# Reading the interface of a minibinder against MinC

The target is the probable septum site-determining protein MinC from Pseudothermotoga lettingae. MinC proteins help control where a bacterium divides. The site considered here combines a pair of strands with a neighboring loop region.

Target sequence: MTIDLIDFKMTKEGLVLVIKDYDNLEDVVNQLTSKISQMSGFFAAGDKIMLMIENNEKHSHDMPRIISILKKMGIEVSQILMGVTAKEGINVRGRMKMVEEGETKSGTKVVKKNLRSGQALVHSGDVIVIGNVHSGAEIMAGGSIVVFGNVKGILRAGLNESDSIVAALSMEPSLIQISEYILREAGSYDEPVVVHVKQNKIVIESAKDVKFQ

Starting binder, 92 residues: MTEEEIKEKIKELAEELLGEKIDFSFGALRVRGGKKIYKIRTKTKAGEYLVIVVDEKGEIINFDSNMKDQKKAYKIAEKLAKELKKLLKFLK

Predicted complex (target, then binder):
């Protein structure tokens, strides 16, 4: 007997896909594939939905894969909602608008703008941002993140590729993640830095001093 | 009556109201509580689109259009929703 993990809720702002708290991403993928295949004619290429994942923080590392799977099915996520479901609806505690701008070339997504509070940039590979990442903005990348600008928001790299890095011209990030390693109190750096994993912990080094060998 | 027959009749009405052949889609989605919602999407050759979501009672619960005359667009949407409500009474 499978637990029903996928639910749709129509709201004034549009359709919400709710993914309930899960233990195994493959159960989510199987149920998504099954339910969406049974809905022929309702979804068209470029259709947008809002996405809510219950217990979102626990599942943040799966976000690029979930977004990518939906996109392969022709469904674009316009917003990520944080909250819980109740019998009579959903209780939204926060929302992030997806960054729609940028081009993907050979798996790398290049975004030529600032990311502002309430924006999320999600990509399954490497991400380059030409601009600043403001407080309240978030990047979730399967690979490395390079910011030609200042970082004050949240950067989650290495969600698919554990040997990923983060680099920026300056930073005072809210949170840095690479793979399973998370650093919440990274400090402030007024010069170009590279962030990588060394001996099972996140290390922030000046770009002029860093050694990868 | 089948959903495909309903789709064809709604397409014919939309083409009559818009005055041309259109790019058209029609589909149903079961939402929380077991109720169905229906999406009607039209697009003219010039790129004017009309997209509505209609519940089982014929109420428009979502409307989106880039037509310059939004009052005309909504009246077309209302006519499509009314026809859908009528046809749904005969759905097997």
């Amino acid at each position: 007997m499978t637990i029903d993990l996928i639910d749709f809720k129509m709201t004034k702002e549009g359709l919400v896909l709710v993914i309930k708290d899960y233990d195994n991403l493959e159960d989510v993928v199987n149920q998504l594939t099954s339910k969406i295949s049974q809905m022929s004619g309702f979804f068209a290429a470029g259709d947008k939905i809002m996405l809510m994942i219950e217990n979102n923080e626990k599942h943040s590392h799966d976000m690029p894969r979930i977004i990518s799977i939906l996109k392969k099915m022709g469904i674009e996520v316009s917003q990520i909602l944080m909250g819980v479901t109740a019998k009579e609806g959903i209780n939204v505690r926060g929302r992030m608008k997806m960054v729609e701008e940028g081009e993907t070339k050979s798996g790398t997504k290049v975004v030529k703008k600032n990311l502002r509070s309430g924006q999320a940039l999600v990509h399954s590979g490497d991400v380059i941002v030409i601009g600043n990442v403001h407080s309240g903005a978030e990047i979730m990348a399967g690979g490395s993140i390079v910011v030609f600008g200042n970082v004050k928001g949240i950067l989650r790299a290495g969600l698919n590729e554990s040997d990923s890095i983060v680099a920026a011209l300056s930073m005072e990030p809210s949170l840095i993640q690479i793979s399973e390693y998370i650093l919440r109190e990274a400090g402030s750096y007024d010069e170009p830095v590279v962030v990588h994993v060394k001996q099972n912990k996140i290390v922030i080094e000046s770009a002029k001093d860093v050694k990868f060998q | 009556m089948t959903e495909e027959e309903i789709k064809e009749k709604i397409k014919e009405l939309a083409e009559e109201l818009l005055g041309e052949k259109i790019d058209f889609s029609f589909g149903a989605l079961r939402v929380r509580g077991g109720k169905k919602i229906y999406k009607i999407r039209t697009k003219t050759k010039a790129g004017e689109y009309l997209v509505i979501v209609v519940d089982e009672k014929g109420e428009i619960i979502n409307f989106d259009s880039n037509m310059k005359d939004q009052k005309k667009a909504y009246k077309i949407a209302e006519k499509l929703a009314k026809e859908l409500k009528k046809l749904l009474k005969f759905l097997k």

On the target, the strands contribute Asp7, Phe8, Lys9, Met10, Gly14 and Leu15, and the loop region contributes Met39, Gly41, Phe42, Phe43, Ala44 and Asp47. Each design below is made from, and compared with, the parent sequence, meaning the best variant up to that point. All structures and outcomes are computed predictions, and none has been checked in the laboratory.

## 1. Arg30 to Pro

What happens when Arg30, in the binder's first strand, is mutated to Pro?

Result: Predicted binding is slightly stronger, and this design becomes the parent sequence. Arg30 has no lasting contact with the target, and Pro30 only grazes target Phe8. Elsewhere, binder Leu29 gains contact with target Phe43, and binder Arg41 forms a hydrogen bond to the backbone of target Phe42. Proline restricts backbone motion, so it may help by positioning its neighbors.

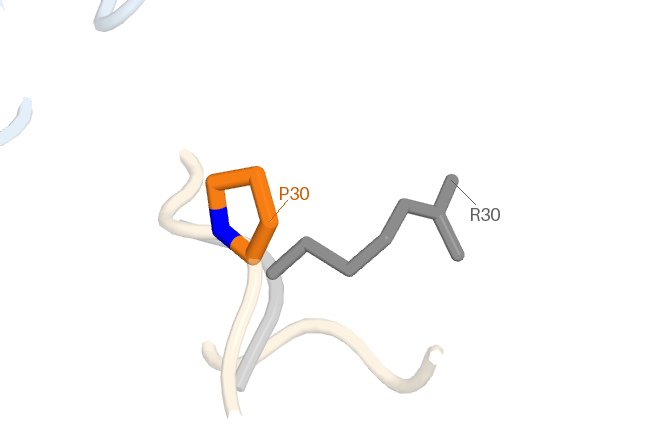
Arg30 to Pro, with the old side chain gray and the new one orange; target residues, blue in other close-ups, are too distant to be drawn. Each close-up shows one of several predicted models, with close polar atoms joined by dashes; the text counts only contacts that most of the models share.

## 2. Ile37 to Met and Ile61 to Ser

How does the binder fare with Ile37 to Met in its second strand and Ile61 to Ser in its fourth?

Result: Predicted binding is far weaker, so neither mutation is kept. In the parent sequence, Ile37 rests against target Met10 and Phe42, and Ile61 against Met10. The mutant cannot be placed reliably on the target. A small, polar serine plausibly removes hydrophobic cover from Met10, but either mutation could be responsible.

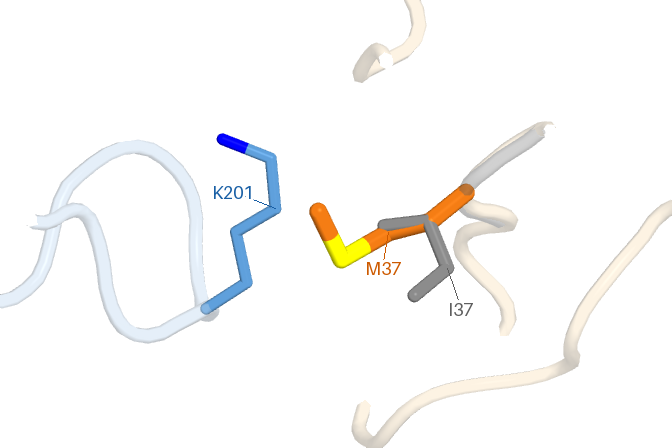
Ile37 to Met, with the old binder overlaid on the new pose and target Lys201 drawn.

## 3. Ile61 to Leu

What does Ile61 to Leu do in the binder's fourth strand?

Result: Predicted binding is about the same, and the parent sequence stands. Leucine, an equally greasy isomer of isoleucine, also lies against target Met10. Binder Gly27 gains a backbone hydrogen bond with target Gly41 while binder Val53 loses contact with Met10, changes that may offset each other.

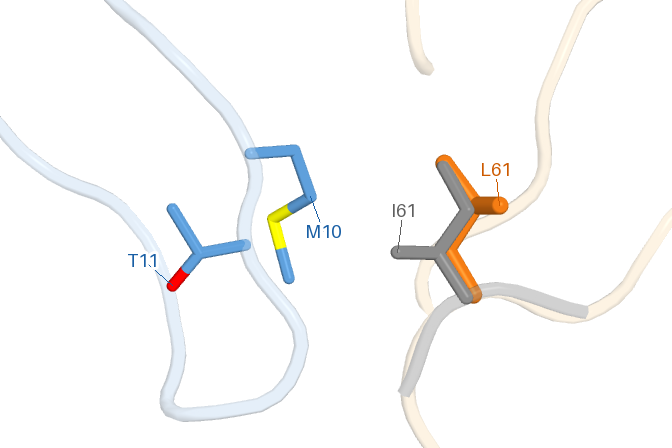
Ile61 to Leu beside target Met10 and Thr11.

## 4. Asn62 to Glu

Asn62 to Glu puts a negative charge on the binder's fourth strand. What follows?

Result: There is little change in predicted binding, and the mutation is not retained here. Asn62 sits against target Met10, whereas Glu62 only brushes it and finds no charged partner. Binder Leu29, Val31 and Ile37 also lose contact with target Phe43, Phe8 and Met10, respectively, at no evident cost.

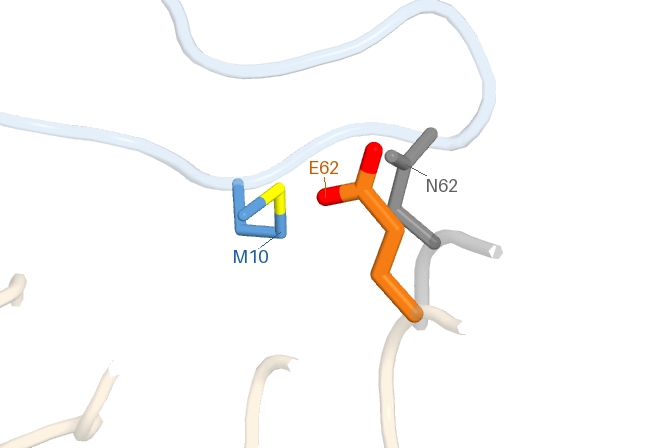
Asn62 to Glu next to target Met10.

## 5. Arg32 to Ser and Asn62 to Glu

What if Asn62 to Glu is paired with Arg32 to Ser, in the loop after the binder's first strand?

Result: The pair gives stronger predicted binding, and both mutations are carried forward. Arg32 lies against target Asp7 and hydrogen bonds to the backbone of target Ala86. Ser32 instead hydrogen bonds to target Asp7, Lys9 and the Phe8 backbone, and its own backbone pairs with that of Phe8. Glu62 contacts target Met10 as Asn62 does, while binder Val53 loses that contact.

Since Asn62 to Glu alone is neutral, the serine probably supplies the gain, at least alongside Glu62. Its small hydroxyl side chain may let the loop fit closely against the target strand.

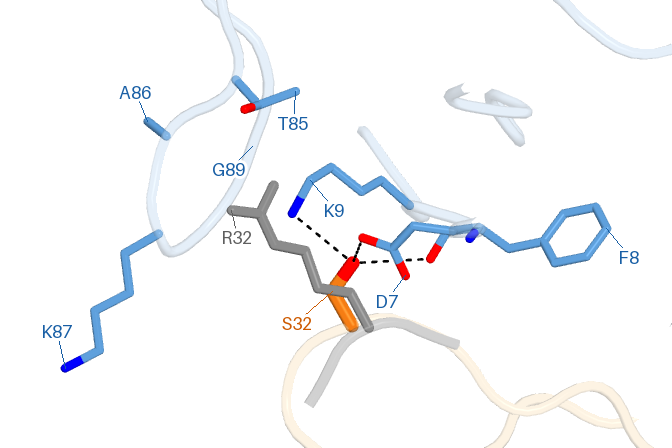
Arg32 to Ser with target Asp7, Phe8, Lys9 and residues around Ala86.

## 6. Ser32 to Glu and Glu62 to Ser

What comes of swapping these binder residues, with Ser32 to Glu and Glu62 to Ser?

Result: Predicted binding is weaker, and the swap is dropped. Glu32 keeps the backbone pairing with target Phe8 and forms a salt bridge with Lys9, but it also brings its negative charge close to Asp7. Ser62 hardly reaches target Met10, and binder Arg41 loses its contacts with target Gly41, Phe42 and Ala44. Repulsion and reduced packing may both contribute; this design cannot separate them.

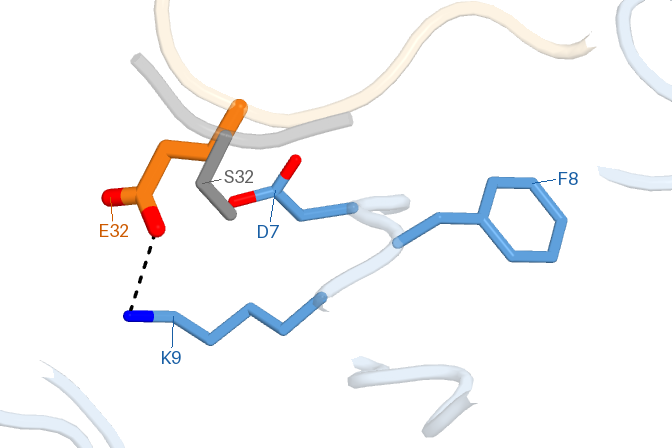
Ser32 to Glu near target Asp7, Phe8 and Lys9.

## 7. Leu29 to Arg

How does Leu29 to Arg, in the binder's first strand, affect the complex?

Result: Binding is predicted to be far weaker, leaving the parent sequence in place. Leu29 nestles among target Phe8, Leu15, Met39, Phe42 and Phe43. With arginine, no dependable bound arrangement emerges. The likely reason is that this hydrophobic pocket offers nothing to compensate for burying a long, charged side chain.

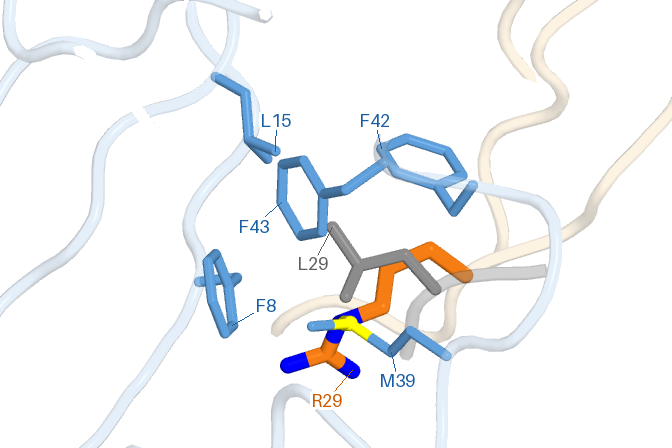
Leu29 to Arg with target Phe8, Leu15, Met39, Phe42 and Phe43.

## 8. Leu29 to Asn

What about Leu29 to Asn, which gives the binder an uncharged residue close to leucine in size?

Result: Predicted binding is again far weaker, and Leu29 stays. Where leucine fills the target's pocket, asparagine leaves the binder's position uncertain. Its amide needs hydrogen bond partners that nonpolar side chains supply poorly, which suggests that polarity is costly here even without a charge.

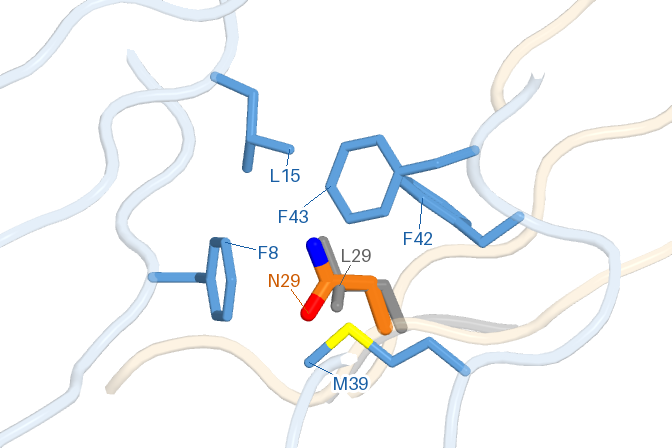
Leu29 to Asn with target Phe8, Leu15, Met39, Phe42 and Phe43.

## 9. Ile61 to Leu

What does Ile61 to Leu do now that the parent sequence carries Ser32 and Glu62?

Result: This time predicted binding is stronger, and Leu61 joins the parent sequence. Both side chains press against target Met10, so the contacts do not explain the gain. The same mutation is neutral in design 3, suggesting that its effect depends on the surrounding sequence.

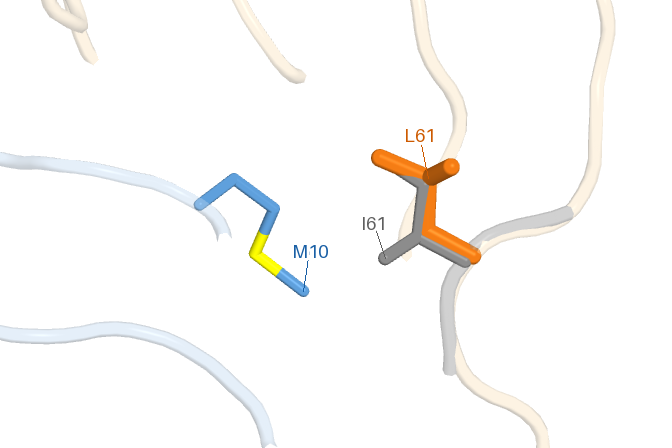
Ile61 to Leu beside target Met10.

## 10. Arg41 to Tyr

What is the effect of Arg41 to Tyr in the binder's second strand?

Result: The mutation weakens predicted binding and is set aside. Arg41 hydrogen bonds to the backbones of target Gly41 and Phe42, leans on Ala44 and forms a salt bridge with Asp47. Tyr41 makes no persistent contact, probably because a rigid, neutral ring cannot mimic arginine's flexible chain and charged tip. Added hydrogen bonds from binder Ser25 to target Gly41, and from binder Ser32 to target Asp7 and Phe8, apparently do not compensate.

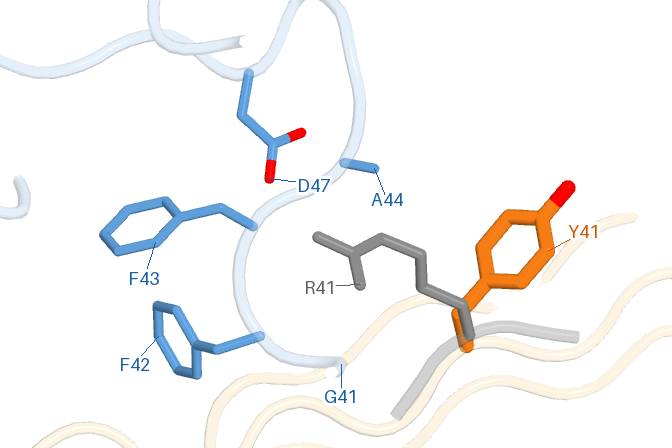
Arg41 to Tyr with target Gly41 through Ala44 and Asp47.

## 11. Gly27 to Ser and Leu29 to Val

How do Gly27 to Ser and Leu29 to Val act together in the binder's first strand?

Result: Predicted binding becomes far weaker, and both are discarded. In the parent sequence, Gly27 skims target Gly41 and Phe42 while Leu29 occupies the pocket; the mutant has no trustworthy docked structure. Valine may be too short for the pocket, or serine may crowd the target loop, but neither mutation is tested alone.

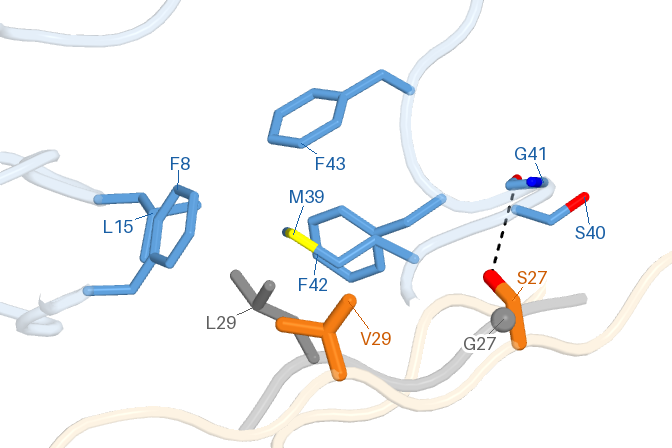
Leu29 to Val and Gly27 to Ser with target Phe8, Leu15 and Met39 through Phe43.

## 12. Arg41 to Met

Arg41 to Met gives the binder a flexible, neutral side chain. How does it compare?

Result: Predicted binding is weaker, so Arg41 remains. Methionine preserves the contact with target Ala44 but loses the backbone hydrogen bonds and the salt bridge to target Asp47. Binder Ser25 and Lys39 pick up hydrogen bonds to the backbones of target Gly41 and Phe42, respectively, yet these seem unable to replace arginine's polar contacts.

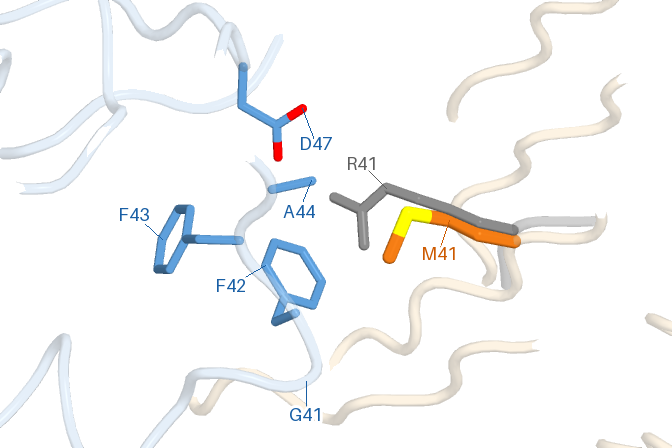
Arg41 to Met with target Gly41 through Ala44 and Asp47.

## 13. Ser32 to Pro

What happens with Ser32 to Pro in the binder's loop?

Result: This design has far weaker predicted binding, and the parent sequence keeps Ser32. Serine pairs its backbone with target Phe8 and hydrogen bonds to Lys9. Proline touches target Asp7 and Lys9 but makes neither bond. It has no backbone NH or hydroxyl to donate, which probably explains the loss. Binder Val31 also leaves Phe8, although binder Val53 regains target Met10 and binder Glu62 hydrogen bonds to the backbone of target Leu15.

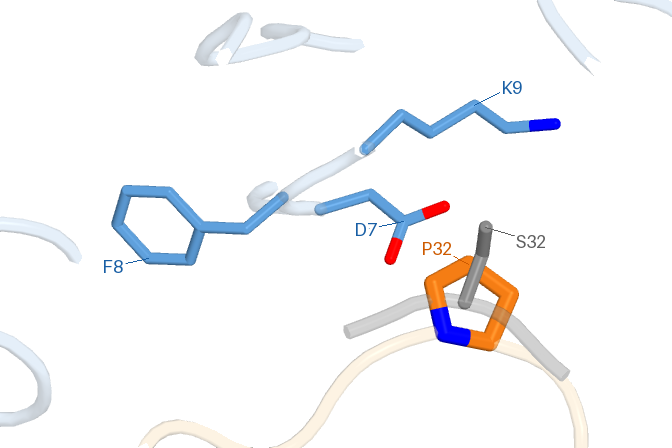
Ser32 to Pro near target Asp7, Phe8 and Lys9.

## 14. Arg41 to Asn

How does the binder respond to a short polar side chain, with Arg41 to Asn?

Result: Weaker binding is predicted, and the mutation is not adopted. Asn41 maintains none of arginine's contacts with target Gly41, Phe42, Ala44 and Asp47. Taken with tyrosine and methionine, it suggests that this position benefits from reach, hydrogen bond donors and positive charge together.

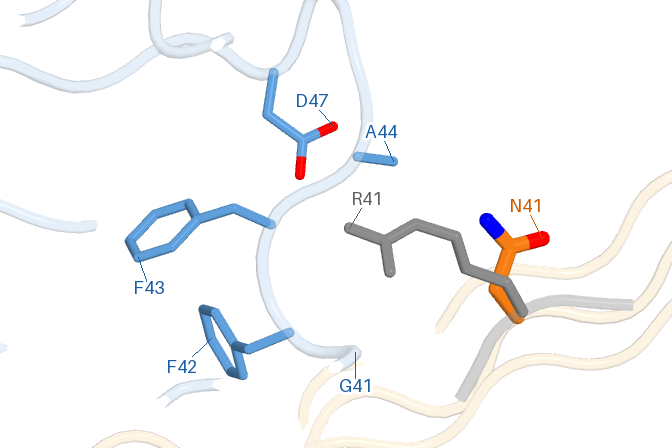
Arg41 to Asn with target Gly41 through Ala44 and Asp47.

## What this target wants from a binder

The best sequence overall is design 9, which carries Arg30 to Pro, Arg32 to Ser, Ile61 to Leu and Asn62 to Glu. Its predicted binding is far stronger than that of the starting binder, and its interface is modelled with moderate confidence.

Final sequence: MTEEEIKEKIKELAEELLGEKIDFSFGALPVSGGKKIYKIRTKTKAGEYLVIVVDEKGEILEFDSNMKDQKKAYKIAEKLAKELKKLLKFLK

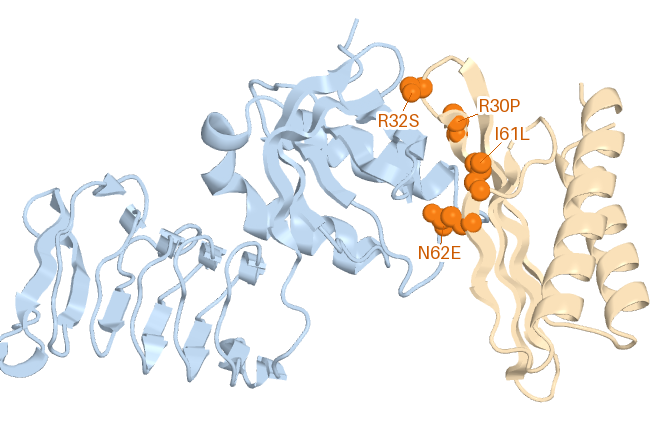
The whole final complex, with the target pale blue, the binder pale orange and side chains that differ from the start as orange spheres.

The predictions favor a hydrophobic center, with binder Leu29 in the pocket formed by target Phe8, Leu15, Met39, Phe42 and Phe43. Around it, binder Pro30 meets target Met39, Val31 meets Phe8, and Ile37 and Lys39 meet Phe42. Binder Leu61 and Glu62 cover target Met10, with leucine preferred to isoleucine only in the later background.

At the edges, they favor specific polar contacts. Binder position 32 does best with a small serine that bonds to target Lys9 and pairs its backbone with Phe8. Binder position 41 does best with arginine, which reaches the target loop's backbone and joins binder Lys39 in pairing with target Asp47.

The predictions argue against polar or charged residues at binder position 29, proline at 32 and neutral replacements for Arg41. Glu32 with Ser62, Met37 with Ser61, and Ser27 with Val29 are also disfavored, though that evidence applies only to the pairs.